# Substitutions in a nanobody against a bacterial HIT domain protein

The target is a bacterial protein containing a HIT (histidine triad) domain. Its site is made mostly of loops and a stretch of helix, mixing hydrophobic side chains with charged ones.

Target sequence: MPIDATLPYDDANIFARILRGEIPCTRVYEDDHALAFNDINPQAPHHVLVIPTGRYVSWDDFSANASDAEISGFVRAVGAVARAAGLVEPGYRLLANVGGDAHQEVPHLHVHIFGGRPLGPMLAR

The binder is a nanobody of 115 residues, whose framework carries three variable loops, CDR1, CDR2 and CDR3.

Starting sequence: QVQLQESGGGLVQPGGSLRLSCAASGSISSFLGIGWYRQPPGKQREWVATITSGGSTNYADSVKGRFAISRDNAKNTVYLQMNDLKPEDTAVYYCNAFTYSSESWGQGTQVTVSS

Backbone model:
């Protein structure tokens, strides 16, 4: 079910629980600004989620309210994960869903990295 | 919405064992994971253990080596085996089933560890 991404940050969301160590995950990258882990239901041969360690509901919340250091650290982490997975040469897709029309399901900013096969063209509408 | 029902709580002496059950009204394989939380008297609810749909488990440091979480998909039930119980394990124990965007809580079952 999509979430209302305009509500205040809820510390009970599953990505906050992952950050606290309550839910096990396959971690592939971690620093002060970001945690990256494999999606439990992968949609491509490489399907990694990258989340900021800070309490941001969405890309909109993050881009408006995060510090320069948090933004820089998070963006660099996303790039580092894609490079470590060998995805630069073949190419990959970054995706962040915001709110209901994009079917955002978790109220904590997460960037998907998809790769490892041809991914098809962008959404048709 | 899936409903959760905890059972198996009770009064036990220190060093004793209990097995808690969390029965779901629907398939537990539809959740990303199921966890146990507890609320000690006068304290905030705290995480105890989690089992994912893929079978991975994790435990709070205070219960590692003493508690074991498991699942039976055919019975739509998750278990918490609690061994070597201590007075500080006294709490109401809740199960929690979660997806990406939603969660369900049970009503809780009381565990009291006392001489």
């Amino acid at each position: 079910m999509p979430i209302d991404a305009t509500l205040p940050y809820d510390d009970a969301n599953i990505f906050a629980r992952i950050l606290r160590g309550e839910i096990p995950c396959t971690r592939v990258y971690e620093d002060d600004h970001a945690l990256a882990f494999n999606d439990i239901n992968p949609q491509a041969p490489h399907h990694v989620l990258v989340i900021p360690t800070g309490r941001y509901v969405s890309w909109d919340d993050f881009s408006a309210n995060a510090s320069d250091a948090e933004i820089s650290g998070f963006v660099r982490a996303v790039g580092a994960v894609a490079r470590a997975a060998g995805l630069v040469e073949p190419g990959y897709r970054l995706l962040a869903n915001v709110g209901g029309d994009a079917h955002q399901e978790v109220p904590h900013l997460h960037v998907h990295i998809f790769g490892g096969r041809p991914l098809g063209p962008m959404l048709a509408r | 919405q899936v409903q959760l029902q905890e059972s198996g709580g009770g009064l036990v002496q220190p060093g004793g064992s209990l097995r808690l059950s969390c029965a779901a009204s629907g398939s537990i394989s539809s959740f990303l994971g199921i966890g146990w939380y507890r609320q000690p008297p006068g304290k905030q609810r705290e995480w105890v253990a989690t089992i994912t749909s893929g079978g991975s488990t994790n435990y709070a440091d205070s219960v590692k080596g003493r508690f074991a979480i498991s699942r039976d998909n055919a019975k739509n039930t998750v278990y918490l085996q609690m061994n070597d119980l201590k007075p500080e394990d006294t709490a109401v124990y809740y199960c929690n089933a979660f997806t990406y965007s939603s969660e369900s809580w049970g009503q809780g079952t009381q565990v009291t560890v006392s001489s």

On the target, the helix supplies Ile14, Phe15, Arg17 and Ile18, and a loop runs from Gly21 to Pro24. Other loops contribute Met1, Asp39, Ile40, Asn41, Glu105 and Val106.

Every structure and binding effect here is a computed estimate, presumably reasonable but never measured. Each mutant is built on and compared with the working design, the best so far, which is initially the starting sequence.

## Ser56Val and Asn58His

In the binder's CDR2, Ser56 and Asn58 rest against target Pro24, and Asn58 also hydrogen bonds to the backbone of target Gly21. Does Ser56Val with Asn58His favour binding or disfavour it?

Result: It strongly disfavours predicted binding, and no reliable pose emerges. Histidine may fail to reproduce the backbone bond, but either substitution could be responsible.

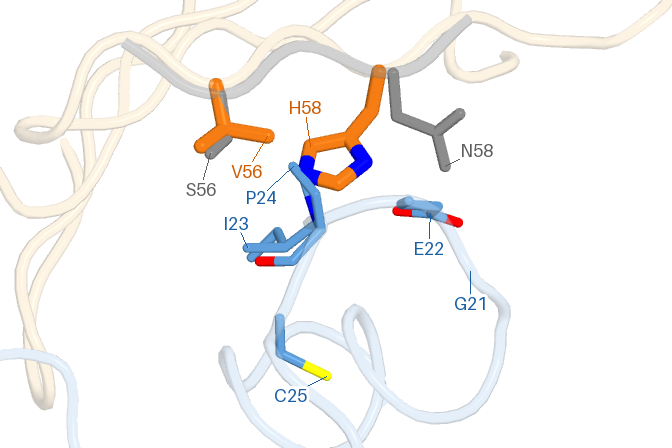
Ser56Val and Asn58His laid onto the earlier pose, with old side chains gray, new ones orange and target residues Gly21 to Cys25 blue. Dashes in these pictures mark polar contacts in a single prediction; the text follows the consensus of the predictions, so the two can differ.

## Thr50Lys and Thr52Ser

Binder Thr50, in CDR2, hydrogen bonds to the backbone of target Glu22 and touches target Ile23 and Pro24. Binder Thr52 meets the same proline. Would I regret ordering Thr50Lys with Thr52Ser?

Result: Probably; modelled binding gets much worse, with no dependable pose. A long, charged lysine may fit poorly where threonine approaches the backbone, while serine gives up a methyl group.

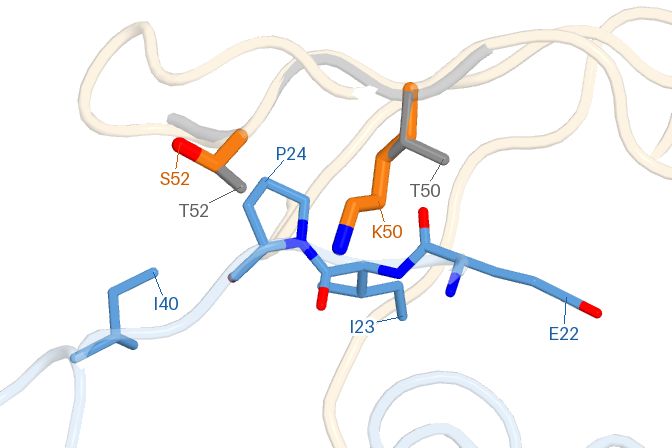
Thr50Lys and Thr52Ser laid onto the earlier pose, with target Glu22, Ile23, Pro24 and Ile40.

## Thr50Asn and Thr52Ile

The same two threonines beside target Pro24 now become a polar asparagine and a hydrophobic isoleucine. Is this mutant a weaker or stronger partner for the target?

Result: Much weaker, the prediction suggests, and its placement is uncertain. Asparagine can form hydrogen bonds but may lack the shape needed at binder position 50, although the pair cannot establish that.

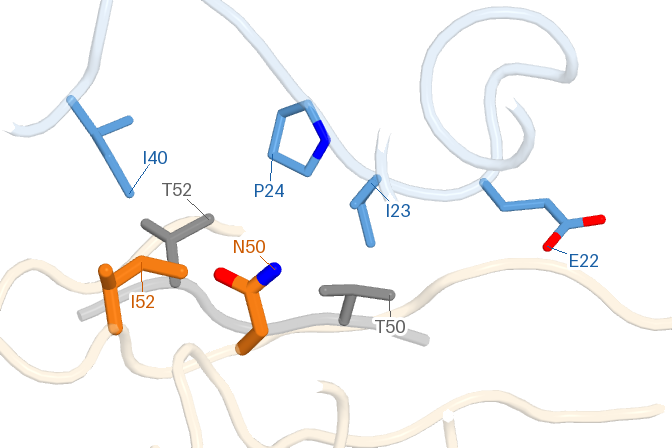
Thr50Asn and Thr52Ile beside target Glu22, Ile23, Pro24 and Ile40.

## Ser56Phe and Tyr100Arg

Binder Ser56 touches target Pro24. In CDR3, Tyr100 lies against target Ile14, Glu105 and Val106 and hydrogen bonds to target Asp39. Is Ser56Phe with Tyr100Arg expected to keep, gain or lose binding?

Result: It is expected to lose a great deal. One substitution adds bulk and the other charge, and without a trustworthy pose the contacts cannot say which matters.

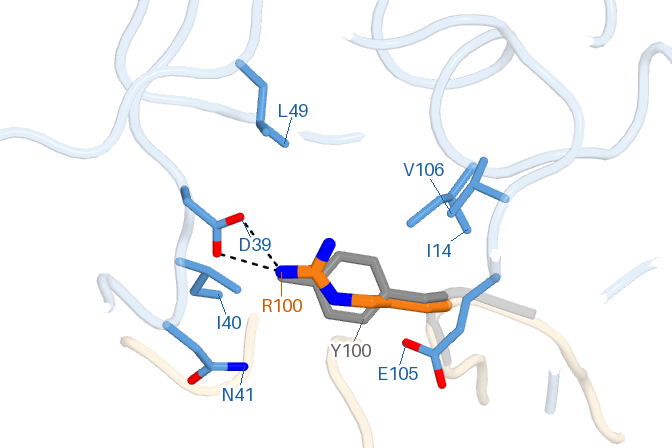
Tyr100Arg among target Ile14, Asp39, Glu105 and Val106.

## Leu32Tyr and Phe98Gly

In the binder's CDR1, Leu32 only grazes target Ile14, Ile40 and Asn41, while Phe98 in CDR3 presses against target Ile14 and Ile23. Would Leu32Tyr with Phe98Gly make the binder better?

Result: Probably not; it is predicted to be far worse and has no settled pose. Glycine removes the ring that covers two target isoleucines, a plausible though unproven cause.

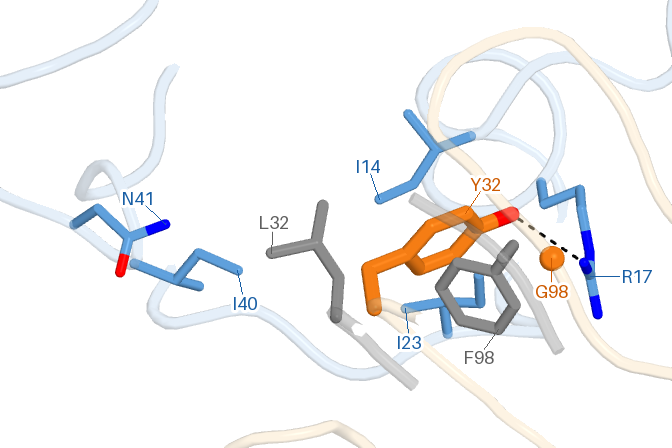
Leu32Tyr and Phe98Gly with target Ile14, Arg17, Ile23, Ile40 and Asn41.

## Tyr100Asn and Glu103Tyr

Binder Tyr100 spans target Ile14, Asp39, Glu105 and Val106, and its CDR3 neighbour Glu103 forms a salt bridge with target Arg17. Does Tyr100Asn with Glu103Tyr favour binding or disfavour it?

Result: It heavily disfavours computed binding, leaving the pose in doubt. Shortening one side chain and neutralising the other probably sacrifices both packing and charge pairing.

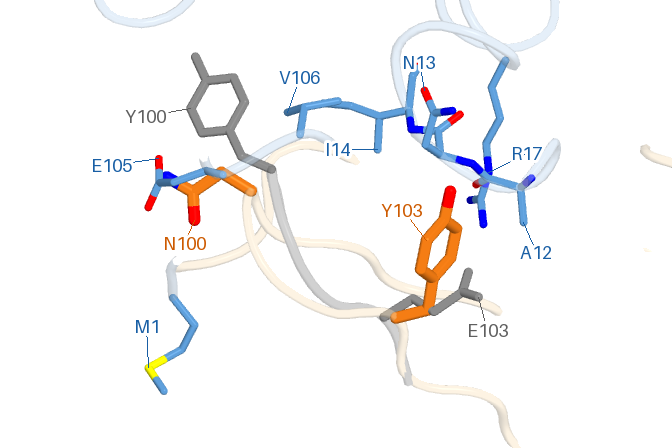
Tyr100Asn and Glu103Tyr laid onto the earlier pose, near target Ile14, Arg17, Glu105 and Val106.

## Leu32Tyr and Thr52Ile

Binder Leu32 scarcely reaches target Ile14, Ile40 and Asn41, and binder Thr52 sits against target Pro24. Is Leu32Tyr with Thr52Ile an order I would regret?

Result: No, predicted binding improves, and this becomes the working design. Tyr32 settles against target Ile14 and Ile40, and Ile52 keeps the proline contact, although binder Tyr100 loses its hydrogen bond to target Asp39. Better coverage of hydrophobic surface may explain the gain. Both substitutions appear in earlier losing pairs, which casts suspicion on their partners there, Phe98Gly and Thr50Asn.

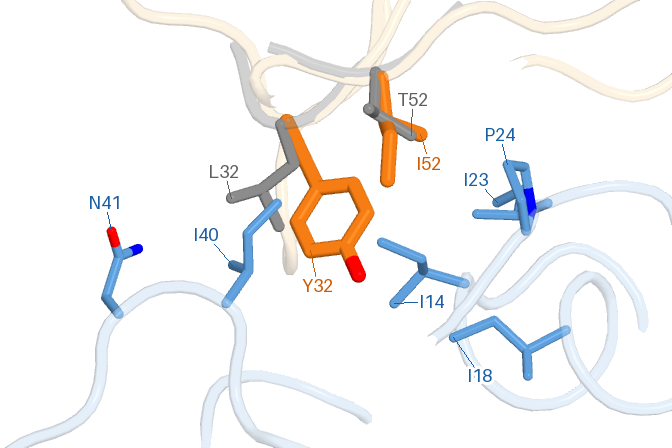
Leu32Tyr and Thr52Ile with target Ile14, Ile23, Pro24 and Ile40.

## Asn58Arg and Glu103Pro

Binder Asn58 contacts target Pro24 and bonds to the Gly21 backbone, while binder Glu103 pairs with target Arg17. Does Asn58Arg with Glu103Pro give a weaker or stronger partner?

Result: A far weaker one in the model, with no credible pose. Proline removes the charge and constrains CDR3, and arginine may be too long to preserve the backbone bond.

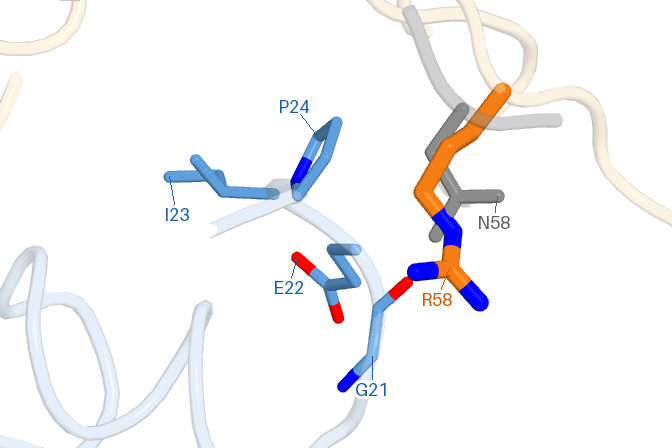
Asn58Arg beside target Gly21, Glu22, Ile23 and Pro24.

## Ile52Arg and Asn96Leu

Binder Ile52 leans on target Pro24, and Asn96 in CDR3 hydrogen bonds to target Arg17. Should we expect Ile52Arg with Asn96Leu to keep, gain or lose binding?

Result: A large loss is predicted. Arg52 touches target Ile23 and Pro24 and gains a hydrogen bond to the proline's backbone, but Leu96 hardly meets target Arg17. Depriving that arginine of a polar partner may outweigh the new contacts, or a charge at binder position 52 may itself be costly.

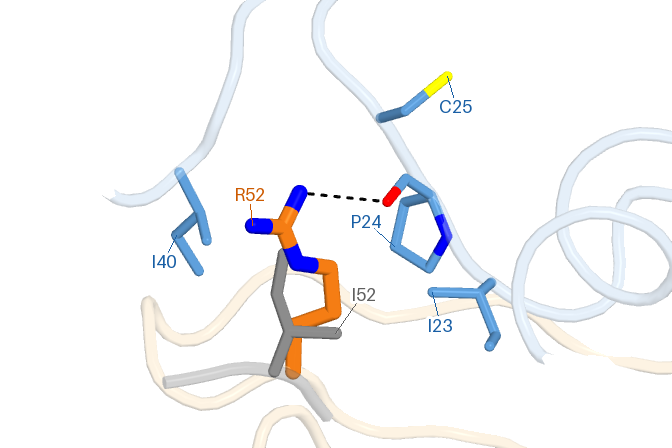
Ile52Arg with target Ile23, Pro24, Cys25 and Ile40.

## Tyr32Leu and Thr57Val

Binder Tyr32 covers target Ile14 and Ile40, whereas Thr57 in CDR2 just brushes target Pro24. Would Tyr32Leu with Thr57Val improve the binder?

Result: Probably not; predicted binding looks about the same, so the working design stays. Leu32 retains the contact with target Ile40, and Val57 remains peripheral. Tyrosine therefore seems dispensable, hinting that Ile52 matters more in the earlier gain, unless valine is masking a loss.

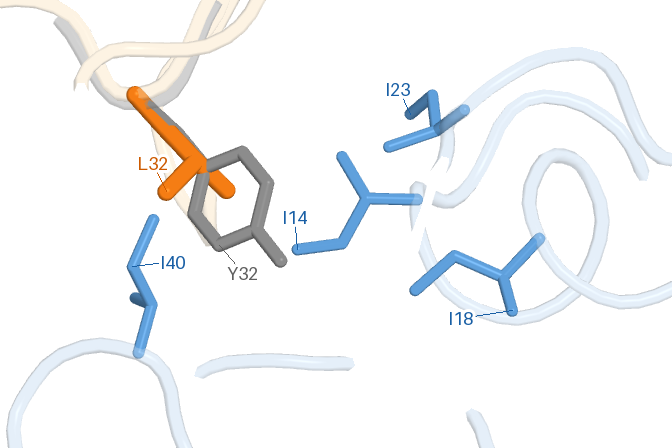
Tyr32Leu among target Ile14, Ile18, Ile23 and Ile40.

## Thr50Tyr and Ser53Arg

Binder Thr50 fits against the target loop from Glu22 to Pro24, and Ser53, also in CDR2, makes only glancing contact with target Ile40. Does Thr50Tyr with Ser53Arg favour binding or disfavour it?

Result: It sharply disfavours modelled binding, and the binder cannot be placed reliably. A tyrosine ring may crowd the loop, though the arginine could contribute too.

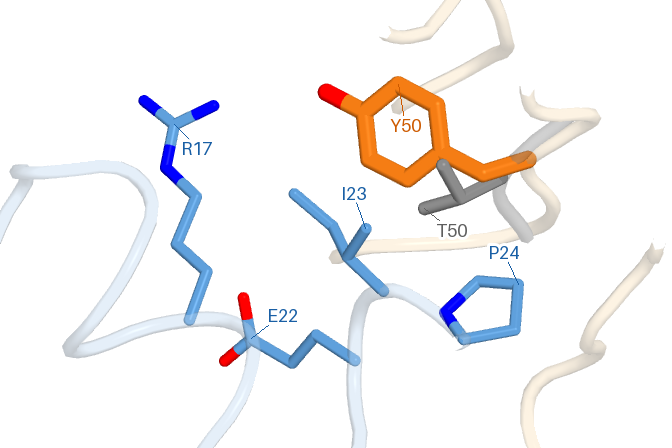
Thr50Tyr with target Arg17, Glu22, Ile23 and Pro24.

## Tyr32Lys and Asn58Tyr

Binder Tyr32 contacts target Ile14 and Ile40, and binder Asn58 bonds to the backbone of target Gly21. Would I regret ordering Tyr32Lys with Asn58Tyr?

Result: Probably; computed binding falls steeply, with no convincing pose. Lysine would bring charge to a hydrophobic patch and tyrosine replaces a bonding amide, so both may do harm.

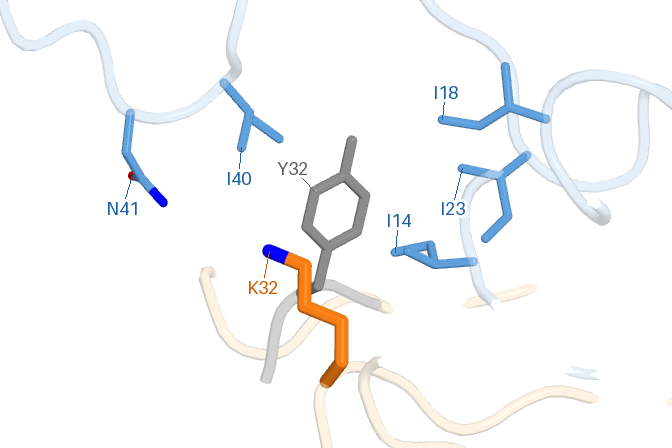
Tyr32Lys with target Ile14, Ile18, Ile23, Ile40 and Asn41.

## Tyr32Lys and Thr50Asn

Lysine again replaces binder Tyr32 beside target Ile14 and Ile40, while asparagine replaces binder Thr50, the partner of the target's Glu22 backbone. Is this mutant a weaker or stronger partner?

Result: Much weaker by prediction, and its pose is unresolved. Each substitution has now lost with different partners, suggesting that neither suits its position, although neither is tested alone.

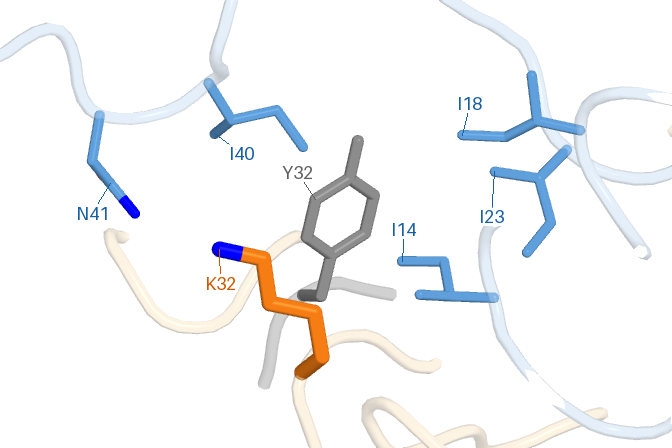
Tyr32Lys near target Ile14, Ile18, Ile23, Ile40 and Asn41.

## Thr50Phe and Ser101Arg

Both original binder residues hydrogen bond to the target backbone, Thr50 at Glu22 and Ser101, in CDR3, at Met1. The serine also touches target Glu105. Is Thr50Phe with Ser101Arg likely to keep, gain or lose binding?

Result: It is expected to lose heavily, and no firm pose is found. Large side chains may be unable to sit as close to the backbone as these small hydroxyl-bearing ones.

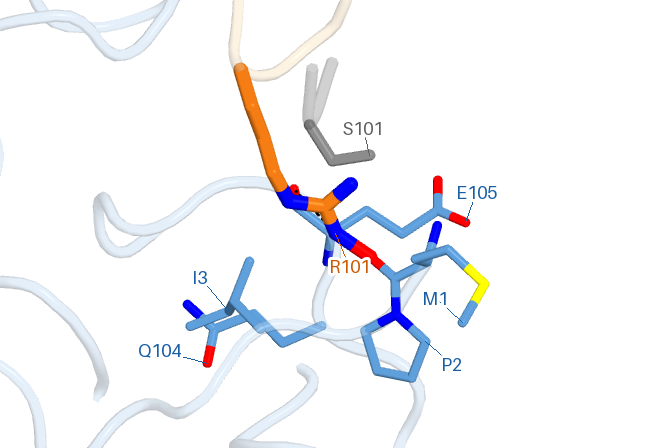
Ser101Arg with target Met1, Pro2, Ile3, Gln104 and Glu105.

## Phe98Asp and Tyr100Val

Binder Phe98 lies on target Ile14 and Ile23, and in the working design Tyr100 contacts target Ile14, Phe15 and Val106. Would Phe98Asp with Tyr100Val make the binder better?

Result: Probably not; the prediction is far worse and offers no reliable pose. Removing both rings likely strips away much of the packing around target Ile14, and aspartate puts a charge beside it.

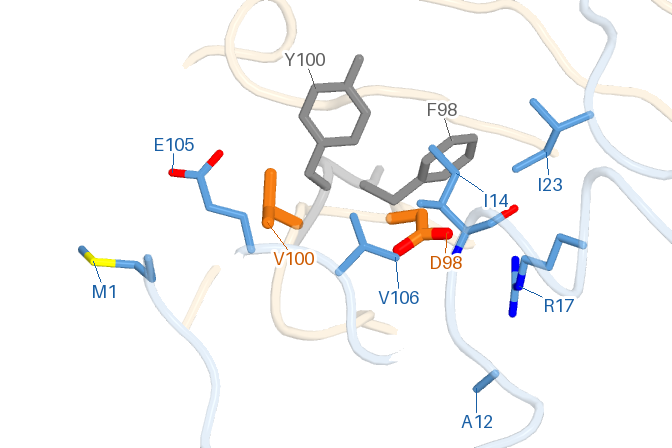
Phe98Asp and Tyr100Val with target Ile14, Arg17, Ile23, Glu105 and Val106.

## Thr57Ile and Tyr100Arg

Binder Thr57 skims target Pro24, while binder Tyr100 rests on target Ile14, Phe15 and Val106. Does Thr57Ile with Tyr100Arg favour binding or disfavour it?

Result: It strongly favours predicted binding, and both substitutions enter the working design. Arg100 lies along target Ile14, Glu105 and Val106 and forms a salt bridge with target Asp39, while Ile57 still makes little contact. Arginine, with a long stem for packing and a charged tip, is the likelier contributor, though it is not isolated. Its earlier loss may reflect the accompanying Ser56Phe or the different residues then at binder positions 32 and 52.

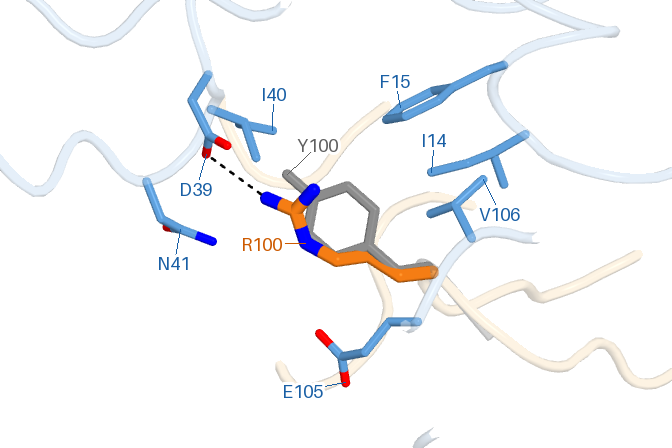
Tyr100Arg with target Ile14, Phe15, Asp39, Glu105 and Val106.

## Asn96Asp and Glu103Asp

Binder Asn96 and Glu103 both engage target Arg17, through a hydrogen bond and a salt bridge respectively. Is Asn96Asp with Glu103Asp something I would regret ordering?

Result: No, modelled binding improves, and both substitutions are kept. Each aspartate forms a salt bridge with target Arg17. Asp96 adds charge with little change of shape, and Asp103 retains it on a shorter side chain, so the gain plausibly comes from two acids holding one arginine.

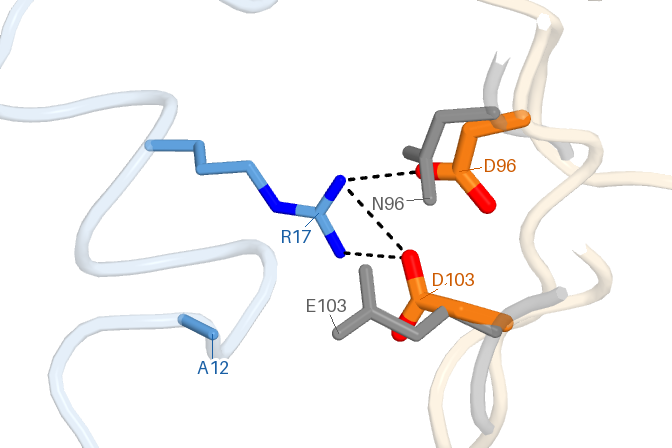
Asn96Asp and Glu103Asp with target Ala12 and Arg17.

## What this target wants from a binder

The best design overall carries Leu32Tyr, Thr52Ile, Thr57Ile, Asn96Asp, Tyr100Arg and Glu103Asp. It is predicted to bind far better than the start, with a confidently modelled interface.

Final sequence: QVQLQESGGGLVQPGGSLRLSCAASGSISSFYGIGWYRQPPGKQREWVATIISGGSINYADSVKGRFAISRDNAKNTVYLQMNDLKPEDTAVYYCDAFTRSSDSWGQGTQVTVSS

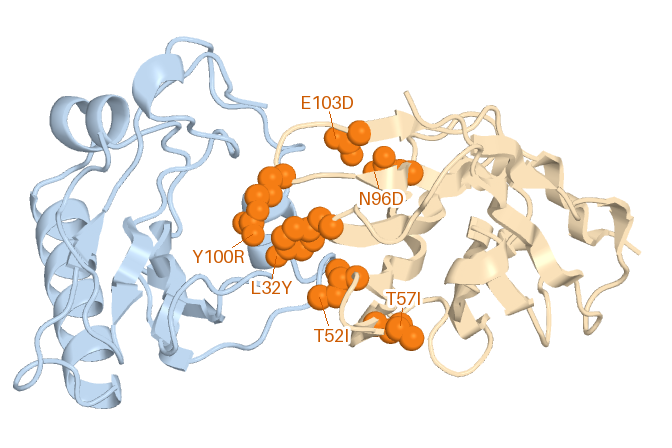
The final complex, with the target pale blue, the binder pale orange and side chains that differ from the start as orange spheres.

The predictions favour hydrophobic packing combined with matched charges. In the binder's CDR3, they favour aspartates at 96 and 103 facing target Arg17, arginine at 100 reaching target Asp39, and the Phe98 ring over target Ile14 and Ile23. Tyrosine or leucine serves at binder position 32, beside target Ile40, and isoleucine at 52 covers target Pro24 and Ile40. Binder position 57 makes little direct contact.

They also favour keeping the binder's small polar residues: Thr50, Asn58 and Ser101 bond to the target backbone, and Ser56 sits against target Pro24. The binder's framework takes part too, with Tyr37 now bonding to target Arg17 instead of Glu22, and Trp47 resting on target Glu22, though neither is varied.

The predictions argue against enlarging those small polar residues, placing charge at binder positions 32, 52 or 98, shrinking 98 or 100, and removing the partners of target Arg17. Because every mutant carries two substitutions, each preference for a single position remains an inference.